# Side-chain substitutions in a minibinder against a Fur family regulator

The target was a Fur family transcriptional regulator from *Zoogloea* sp.

Target sequence: MNSTATPFSAACNAFLDLARAGCKARGAQLTPIRRDVLGLLHNAENGLKAYDLLARIKALRANATPPTVYRALDFLVEQGLVHKIERLNQFVVCRHGAHTFPGLFMVCRRCGKVSELHDPDLMGELARRAQAAGYQLDCQEVEIASICPDCLHASPAQGFEQMLTGGA

Starting binder sequence: SLELYKKELKVKSEEDMKHSIKYATYDLNGMLDAIKTGEGGTRAIAEEDLKFFEKEILPGLKKSIKEFKASQ

A model of the two together, with the target as the first chain:
């Protein structure tokens, strides 16, 4: 097999090309290390904890160091391409690219599944309501604790009892 | 490698100091999380990396910060 083949799928490479163009338009560079980190995160449906990402990036780049990888992550978060899920201490791709709005993420309390909810009208309303109450949103993202569809349907007894008893 | 990691954390300015502390802290927190929540080989690797961090990285960073402040 040709060793010059990319480690990422065609769909992932298309996403990475769009991300590179977006960074360039903003006066930034999606350097090779930044691109590889983003690609690994894109391939991870629910994102990755930083330590798992470090292990995977070292398989691609033997000389990668934790500071270099974390700098790449900070860049990707700054660009709006990646969000850090604070509850899980892990990183996910923002599938719809960089926006002026904070990202909206549903985080499952049962299994840790992360889903990006794309609703600019809702985010605009949230910001407006916060401003009316005298607050200014100071975040790149909003995380909402939830129960994902899979967990809702995995065990009627488990999910149903939790809802009825309030965790008792 | 160790040498590259130490080079990346070397402090030559106030900016370097802030960045080095930040990224060393991220690395420490990542290892601690992997020890707490990790399974199989990942936990064992994180435990070994933590020992290495405590023996080599943290003292080196402290020394680099001390030398920078002494040079001001």
């Amino acid at each position: 097999m040709n060793s010059t083949a990319t480690p990422f799928s065609a769909a992932c490479n298309a996403f990475l090309d769009l991300a590179r163009a977006g960074c360039k338009a903003r006066g930034a560079q999606l350097t090779p290390i930044r691109r590889d980190v983003l690609g690994l995160l894109h391939n991870a449906e629910n994102g990755l904890k930083a330590y798992d990402l470090l292990a995977r990036i070292k398989a691609l780049r033997a000389n990668a160091t934790p500071p270099t990888v974390y700098r790449a992550l900070d860049f990707l978060v700054e660009q709006g391409l990646v969000h850090k899920i604070e509850r899980l201490n892990q990183f996910v791709v923002c599938r719809h690219g960089a926006h002026t709005f904070p990202g909206l993420f549903m985080v499952c309390r049962r299994c840790g599944k992360v889903s990006e909810l794309h609703d600019p009208d809702l985010m605009g309303e949230l910001a407006r309501r916060a401003q009316a109450a005298g607050y200014q949103l100071d975040c790149q993202e909003v995380e909402i604790a939830s129960i994902c569809p899979d967990c809702l349907h995995a065990s009627p007894a488990q999910g149903f009892e939790q809802m009825l008893t309030g965790g008792a | 490698s160790l040498e590259l990691y130490k080079k990346e954390l070397k402090v030559k300015s106030e900016e370097d100091m802030k960045h080095s502390i930040k990224y060393a802290t991220y690395d420490l927190n990542g290892m601690l999380d992997a020890i707490k929540t990790g399974e199989g080989g990942t936990r064992a690797i994180a435990e070994e990396d933590l020992k290495f961090f405590e023996k080599e990285i943290l003292p080196g960073l402290k020394k680099s910060i001390k030398e920078f402040k002494a040079s001001q």

All structures and binding outcomes described here were predicted by computation, not measured.

## 1. Lys22Pro

Lys22, in helix 2 of the binder, formed a salt bridge with target Asp74. Judged against the starting design, the first baseline, the predicted effect of Lys22Pro on binding was a large reduction. The mutant could not be placed reliably on the target and was discarded. Proline removed the charge and probably also distorted the helix.

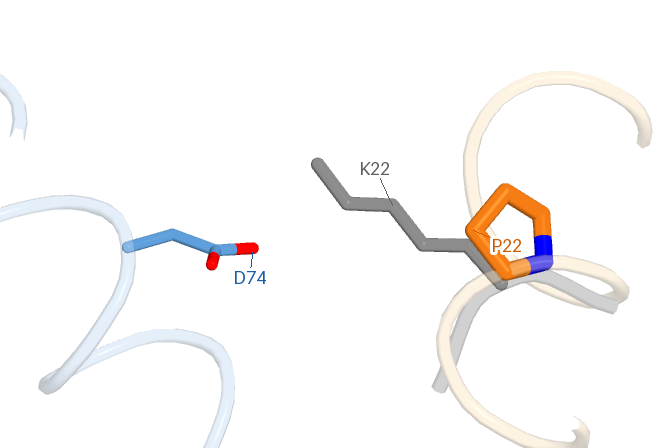
Binder Lys22Pro near target Asp74, with the old side chain gray, the new one orange and the target residue blue. Each close-up shows one of several predicted models, with close polar atoms joined by dashes; a bond that most other predictions lack is treated as absent in the text.

## 2. Glu8Arg and Ile45Lys

Binder Glu8, in helix 1, touched target Pro67, hydrogen-bonded to Thr68 and paired with Arg71; binder Ile45, in helix 3, grazed target Tyr51. Predicted binding was much weaker than that of the baseline, which was retained. No dependable complex emerged. Repulsion between binder Arg8 and target Arg71 was plausible, but neither substitution was tested alone.

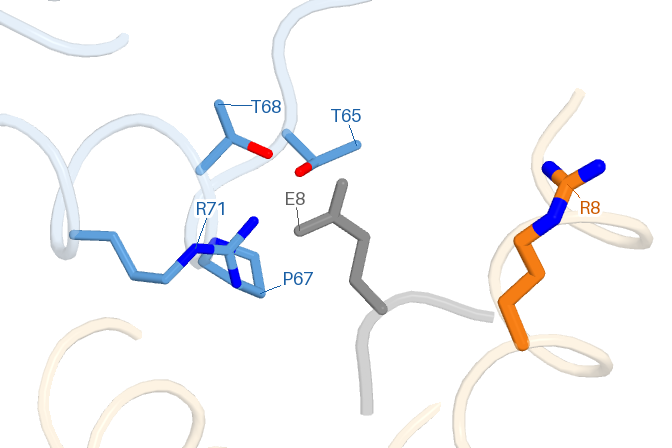
Binder Glu8Arg overlaid on the baseline pose, with target Thr65, Pro67, Thr68 and Arg71.

## 3. Asp33Leu

Binder Asp33, in helix 2, lay against target Lys49 in a salt bridge. With leucine there, computed affinity decreased, and the baseline stood. The binding geometry was uncertain, but the loss of a charge partner for the lysine was a likely cause.

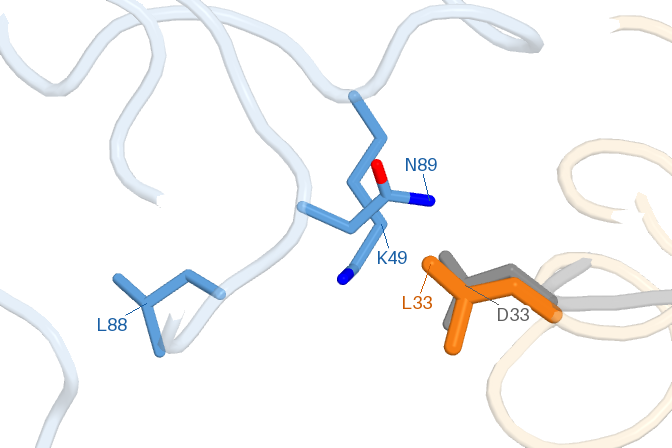
Binder Asp33Leu overlaid on the baseline pose, with target Lys49, Leu88 and Asn89.

## 4. Tyr26Asp, Asp27Glu and Asp33Ile

Along binder helix 2, Tyr26 met target Tyr70 through packing and a backbone hydrogen bond, Asp27 touched target Pro66, and Asp33 paired with target Lys49. Modelled binding was greatly diminished, and the mutant was dropped. It had no convincing placement, perhaps because an aromatic contact and a salt bridge were removed together.

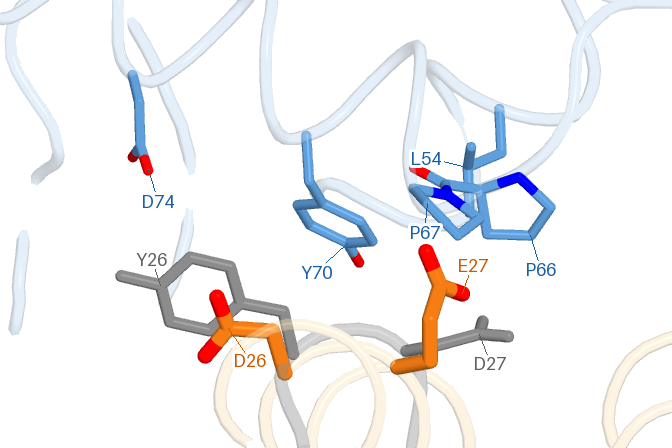
Binder Tyr26Asp and Asp27Glu overlaid on the baseline pose, with target Leu54, Pro66, Pro67, Tyr70 and Asp74.

## 5. Lys22Leu and Asp33Asn

Binder Lys22 and Asp33 formed salt bridges with target Asp74 and Lys49, respectively. Given neutral residues at both positions, binding was expected to be far poorer, so neither was kept. No reliable arrangement was found, consistent with a need for one or both charge pairs.

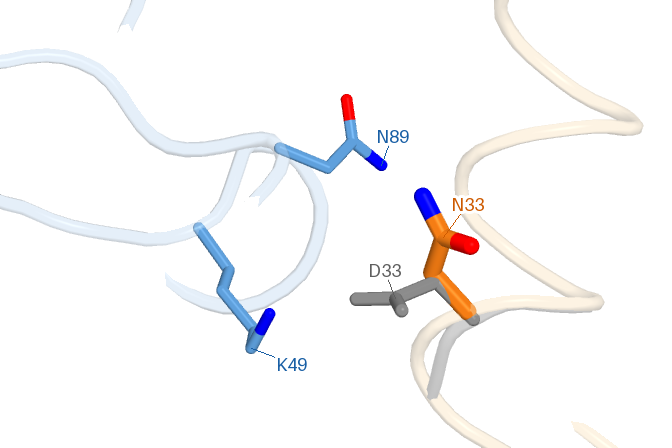
Binder Asp33Asn overlaid on the baseline pose, with target Lys49 and Asn89.

## 6. Tyr23His, Thr42Leu and Asp49Ser

Binder Tyr23, in helix 2, nestled against target Pro67, Tyr70, Arg71 and Asp74, hydrogen-bonding to the last. In binder helix 3, Thr42 touched target Tyr51 and Asp49 hydrogen-bonded to it. The predicted effect was a large reduction in binding, leaving the baseline unchanged. The mutant's contacts could not be assigned; disturbing two parts of the interface at once may have been responsible.

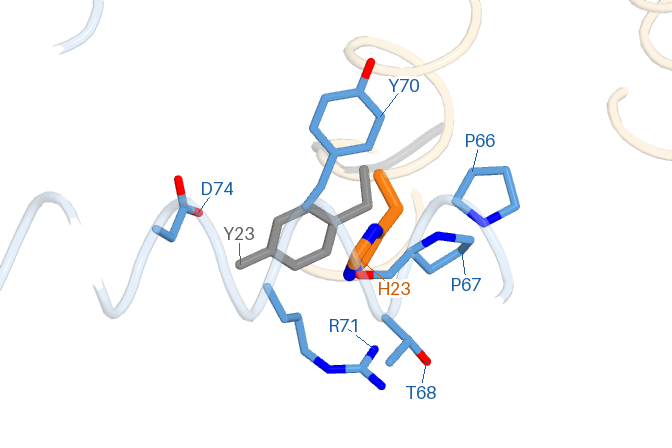
Binder Tyr23His overlaid on the baseline pose, with target residues including Pro67, Tyr70, Arg71 and Asp74.

## 7. Asp27Tyr

Binder Asp27 rested against target Pro66. With tyrosine in its place, predicted binding was stronger, and the mutant became the baseline. The ring reached target Tyr51 and Leu54 as well as Pro66, a largely nonpolar patch that probably suited it better than a carboxylate. Binder Glu8 lost its original contacts, suggesting that they were dispensable.

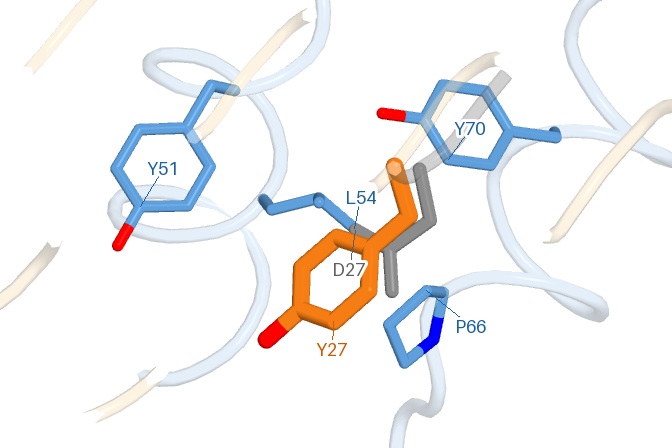
Binder Asp27Tyr with target Tyr51, Leu54, Pro66 and Tyr70.

## 8. Leu4Thr and Lys22Asn

Binder Leu4, in helix 1, touched target Asn63, while binder Lys22 paired with target Asp74. Computed affinity decreased relative to the baseline, and the pair was rejected. Thr4 contacted target Thr65 instead, and Asn22 found no lasting partner. Loss of the salt bridge fitted all the Lys22 mutants, although each had another possible explanation.

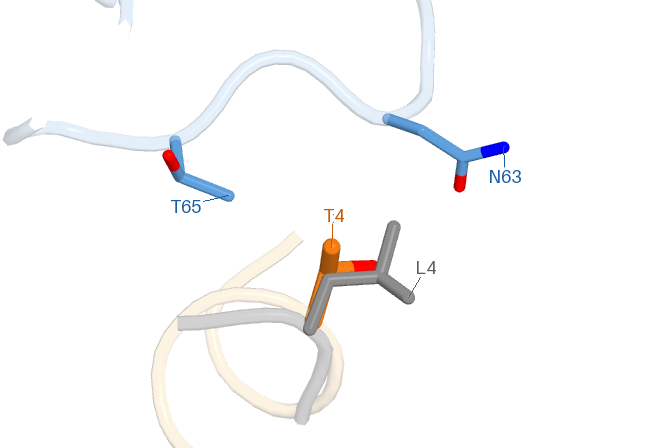
Binder Leu4Thr with target Asn63 and Thr65.

## 9. Glu8Asp and His19Glu

Binder Glu8 now touched and hydrogen-bonded to target Thr65, whereas binder His19, in helix 2, made no persistent contact. Modelled binding was enhanced, and both substitutions entered the baseline. Asp8 disengaged, Glu19 formed a salt bridge with target Arg71, and binder Tyr26 regained its backbone hydrogen bond to target Tyr70. The new charge pair offered a plausible explanation, though it was not tested separately.

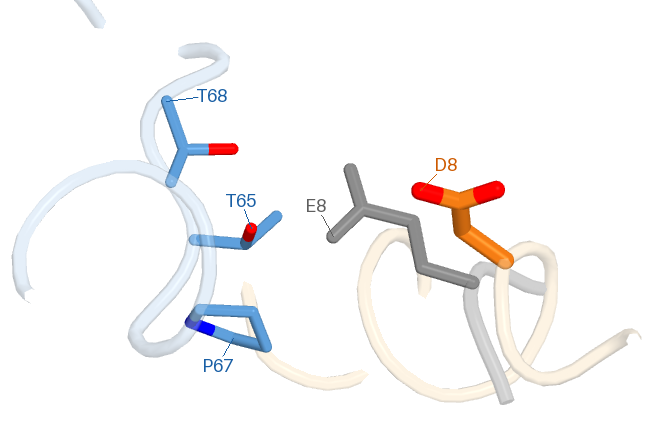
Binder Glu8Asp with target Thr65, Pro67 and Thr68.

## 10. Tyr27Gln and Ile45Leu

Binder Tyr27 lay against target Tyr51, Leu54, Pro66 and Tyr70, while binder Ile45 only brushed Tyr51. Given these substitutions, binding was expected to diminish, and the baseline was kept. Gln27 retained target Pro66 and Tyr70, hydrogen-bonding to the latter, but lost Tyr51 and Leu54. Leu45 gained a backbone hydrogen bond to target Tyr51. The new bonds apparently failed to offset the missing ring and contacts lost at binder Tyr5 and Tyr26.

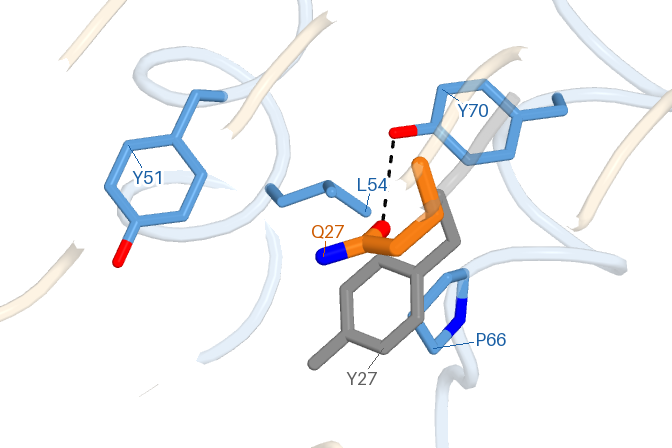
Binder Tyr27Gln with target Tyr51, Leu54, Pro66 and Tyr70.

## 11. Leu4His and Tyr23Met

Binder Leu4 touched target Asn63, and binder Tyr23 combined broad packing with a hydrogen bond to target Asp74. Against the baseline, predicted binding was weaker, so neither substitution was adopted. His4 added a hydrogen bond to target Asn63. Met23 still met target Pro67, Tyr70 and Arg71 but lost Asp74, suggesting a role for the tyrosine hydroxyl.

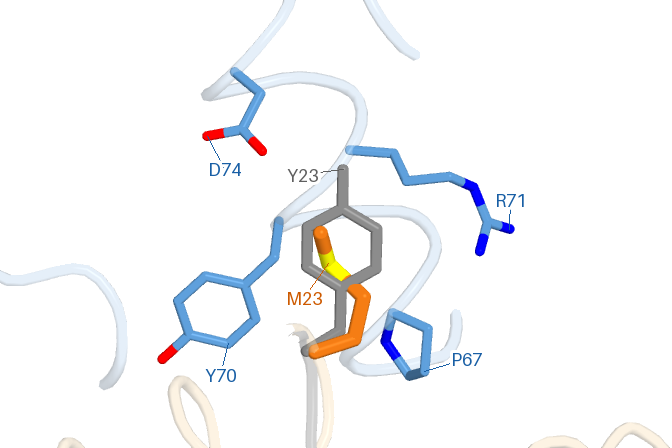
Binder Tyr23Met with target Pro67, Tyr70, Arg71 and Asp74.

## 12. Leu4Tyr and Ala46Glu

Binder Leu4 contacted target Asn63, and Ala46, in binder helix 3, sat against target Tyr51. Computed affinity decreased sharply, and the mutant was set aside. No trustworthy complex was obtained. Either larger side chain might have crowded the interface, and glutamate also brought charge into a packing site.

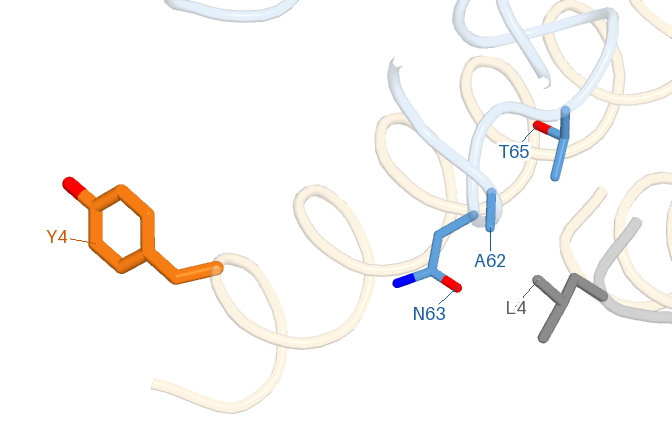
Binder Leu4Tyr overlaid on the baseline pose, with target Ala62, Asn63 and Thr65.

## 13. Asp33Glu and Ile45Ala

Binder Asp33 paired with target Lys49, and binder Ile45 scarcely reached target Tyr51. Modelled binding was enhanced, making this mutant the baseline. Glu33 kept the salt bridge, packed against the lysine and hydrogen-bonded to target Asn89; Ala45 made a backbone hydrogen bond to target Tyr51. Longer reach at one position and less bulk at the other may both have helped.

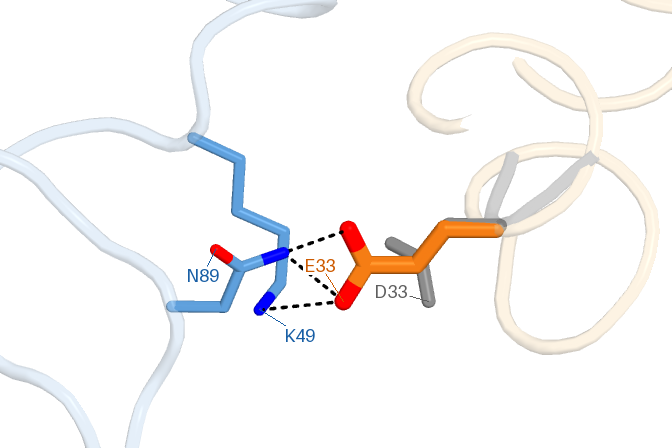
Binder Asp33Glu with target Lys49 and Asn89.

## 14. Tyr5Lys, Ala45Val and Ala46Lys

Binder Tyr5, in helix 1, covered target Thr65, Pro66 and Pro67. Binder Ala45 and Ala46 made backbone hydrogen bonds to target Tyr51, with Ala46 also packing against it. Given all three substitutions, binding was expected to be greatly diminished, and none was retained. The mutant's position was unresolved; lost aromatic packing and crowding of target Tyr51 were both possible causes.

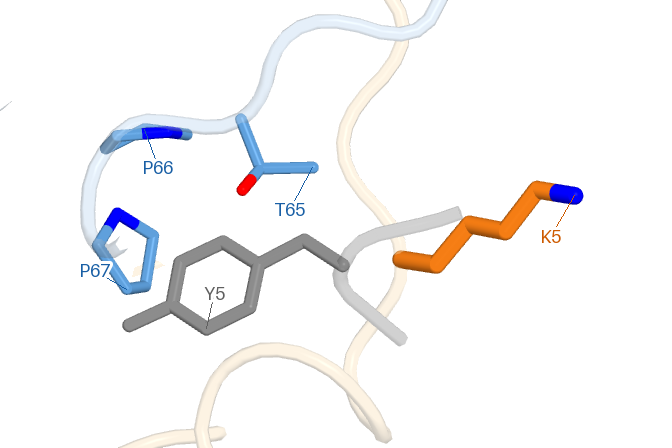
Binder Tyr5Lys with target Thr65, Pro66 and Pro67.

## 15. Gly30Asp, Gly60Ala and Lys62Glu

Binder Gly30, in helix 2, lightly touched target Tyr51 and Tyr70; Gly60 and Lys62, in binder helix 3, had no regular target partners. The predicted effect on binding was an improvement, and all three substitutions joined the baseline. Asp30 hydrogen-bonded to target Tyr70, which lost its backbone bond with binder Tyr26. Ala60 and Glu62 remained out of contact but may have contributed indirectly, since alanine favors helices more than glycine does.

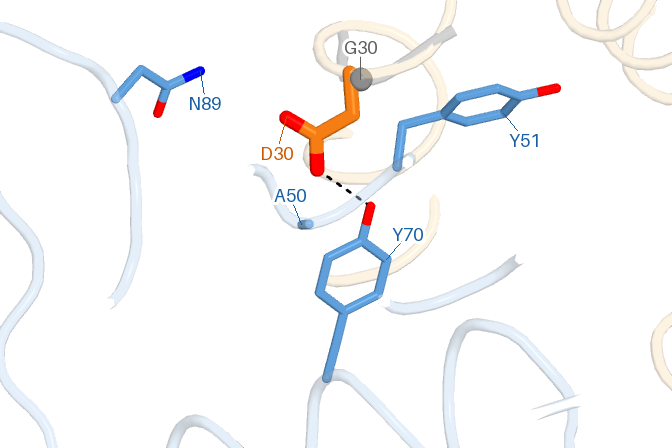
Binder Gly30Asp with target Ala50, Tyr51, Tyr70 and Asn89.

## 16. Ser1Asp and Tyr27Phe

Ser1, at the binder's amino terminus, skimmed target Ala62, Ala64 and Thr65, while binder Tyr27 met target Leu54, Pro66 and Tyr70. Predicted binding was roughly equivalent to that of the baseline, which stayed. Asp1 formed a backbone-to-backbone hydrogen bond with target Ala64. Phe27 preserved the packing and added target Tyr51, suggesting that the ring mattered more here than the hydroxyl.

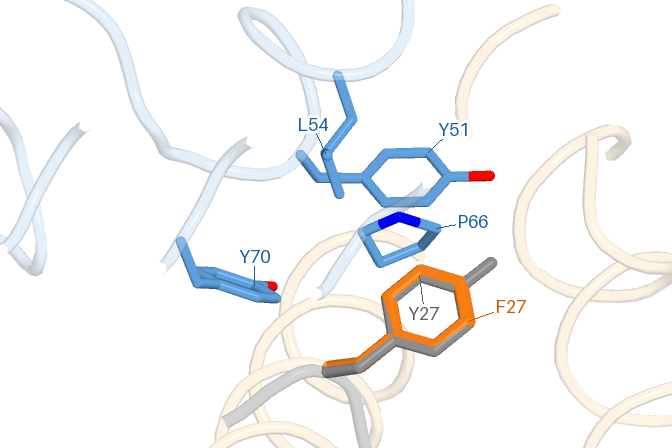
Binder Tyr27Phe with target Tyr51, Leu54, Pro66 and Tyr70.

## The final design and the target's preferences

Mutant 15 was the best overall, with far better predicted binding than the start. It carried Glu8Asp, His19Glu, Asp27Tyr, Gly30Asp, Asp33Glu, Ile45Ala, Gly60Ala and Lys62Glu.

Final binder sequence: SLELYKKDLKVKSEEDMKESIKYATYYLNDMLEAIKTGEGGTRAAAEEDLKFFEKEILPALEKSIKEFKASQ

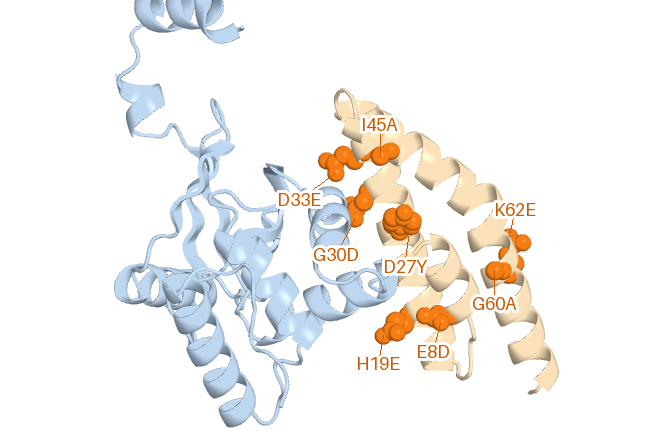
The final complex, with the target pale blue, the binder pale orange and side chains that differ from the start as orange spheres.

The predictions favored aromatic residues at binder positions 5, 23, 26 and 27, covering the target surface around Leu54, Pro66, Pro67 and Tyr70. Only Asp27Tyr was isolated as a gain; most other preferences were inferred from combined substitutions. Around this core, they favored complementary polar groups: binder Glu19 for target Arg71, Lys22 and the Tyr23 hydroxyl for target Asp74, Asp30 for target Tyr70, and Glu33 for target Lys49 and Asn89. Target Tyr51 was accommodated by small alanines at binder positions 45 and 46, with a hydrogen bond from binder Asp49.

The predictions disfavored proline at binder position 22, neutral residues at 22 or 33, arginine at 8, smaller or nonaromatic replacements for the interface tyrosines, and long charged side chains at 45 or 46.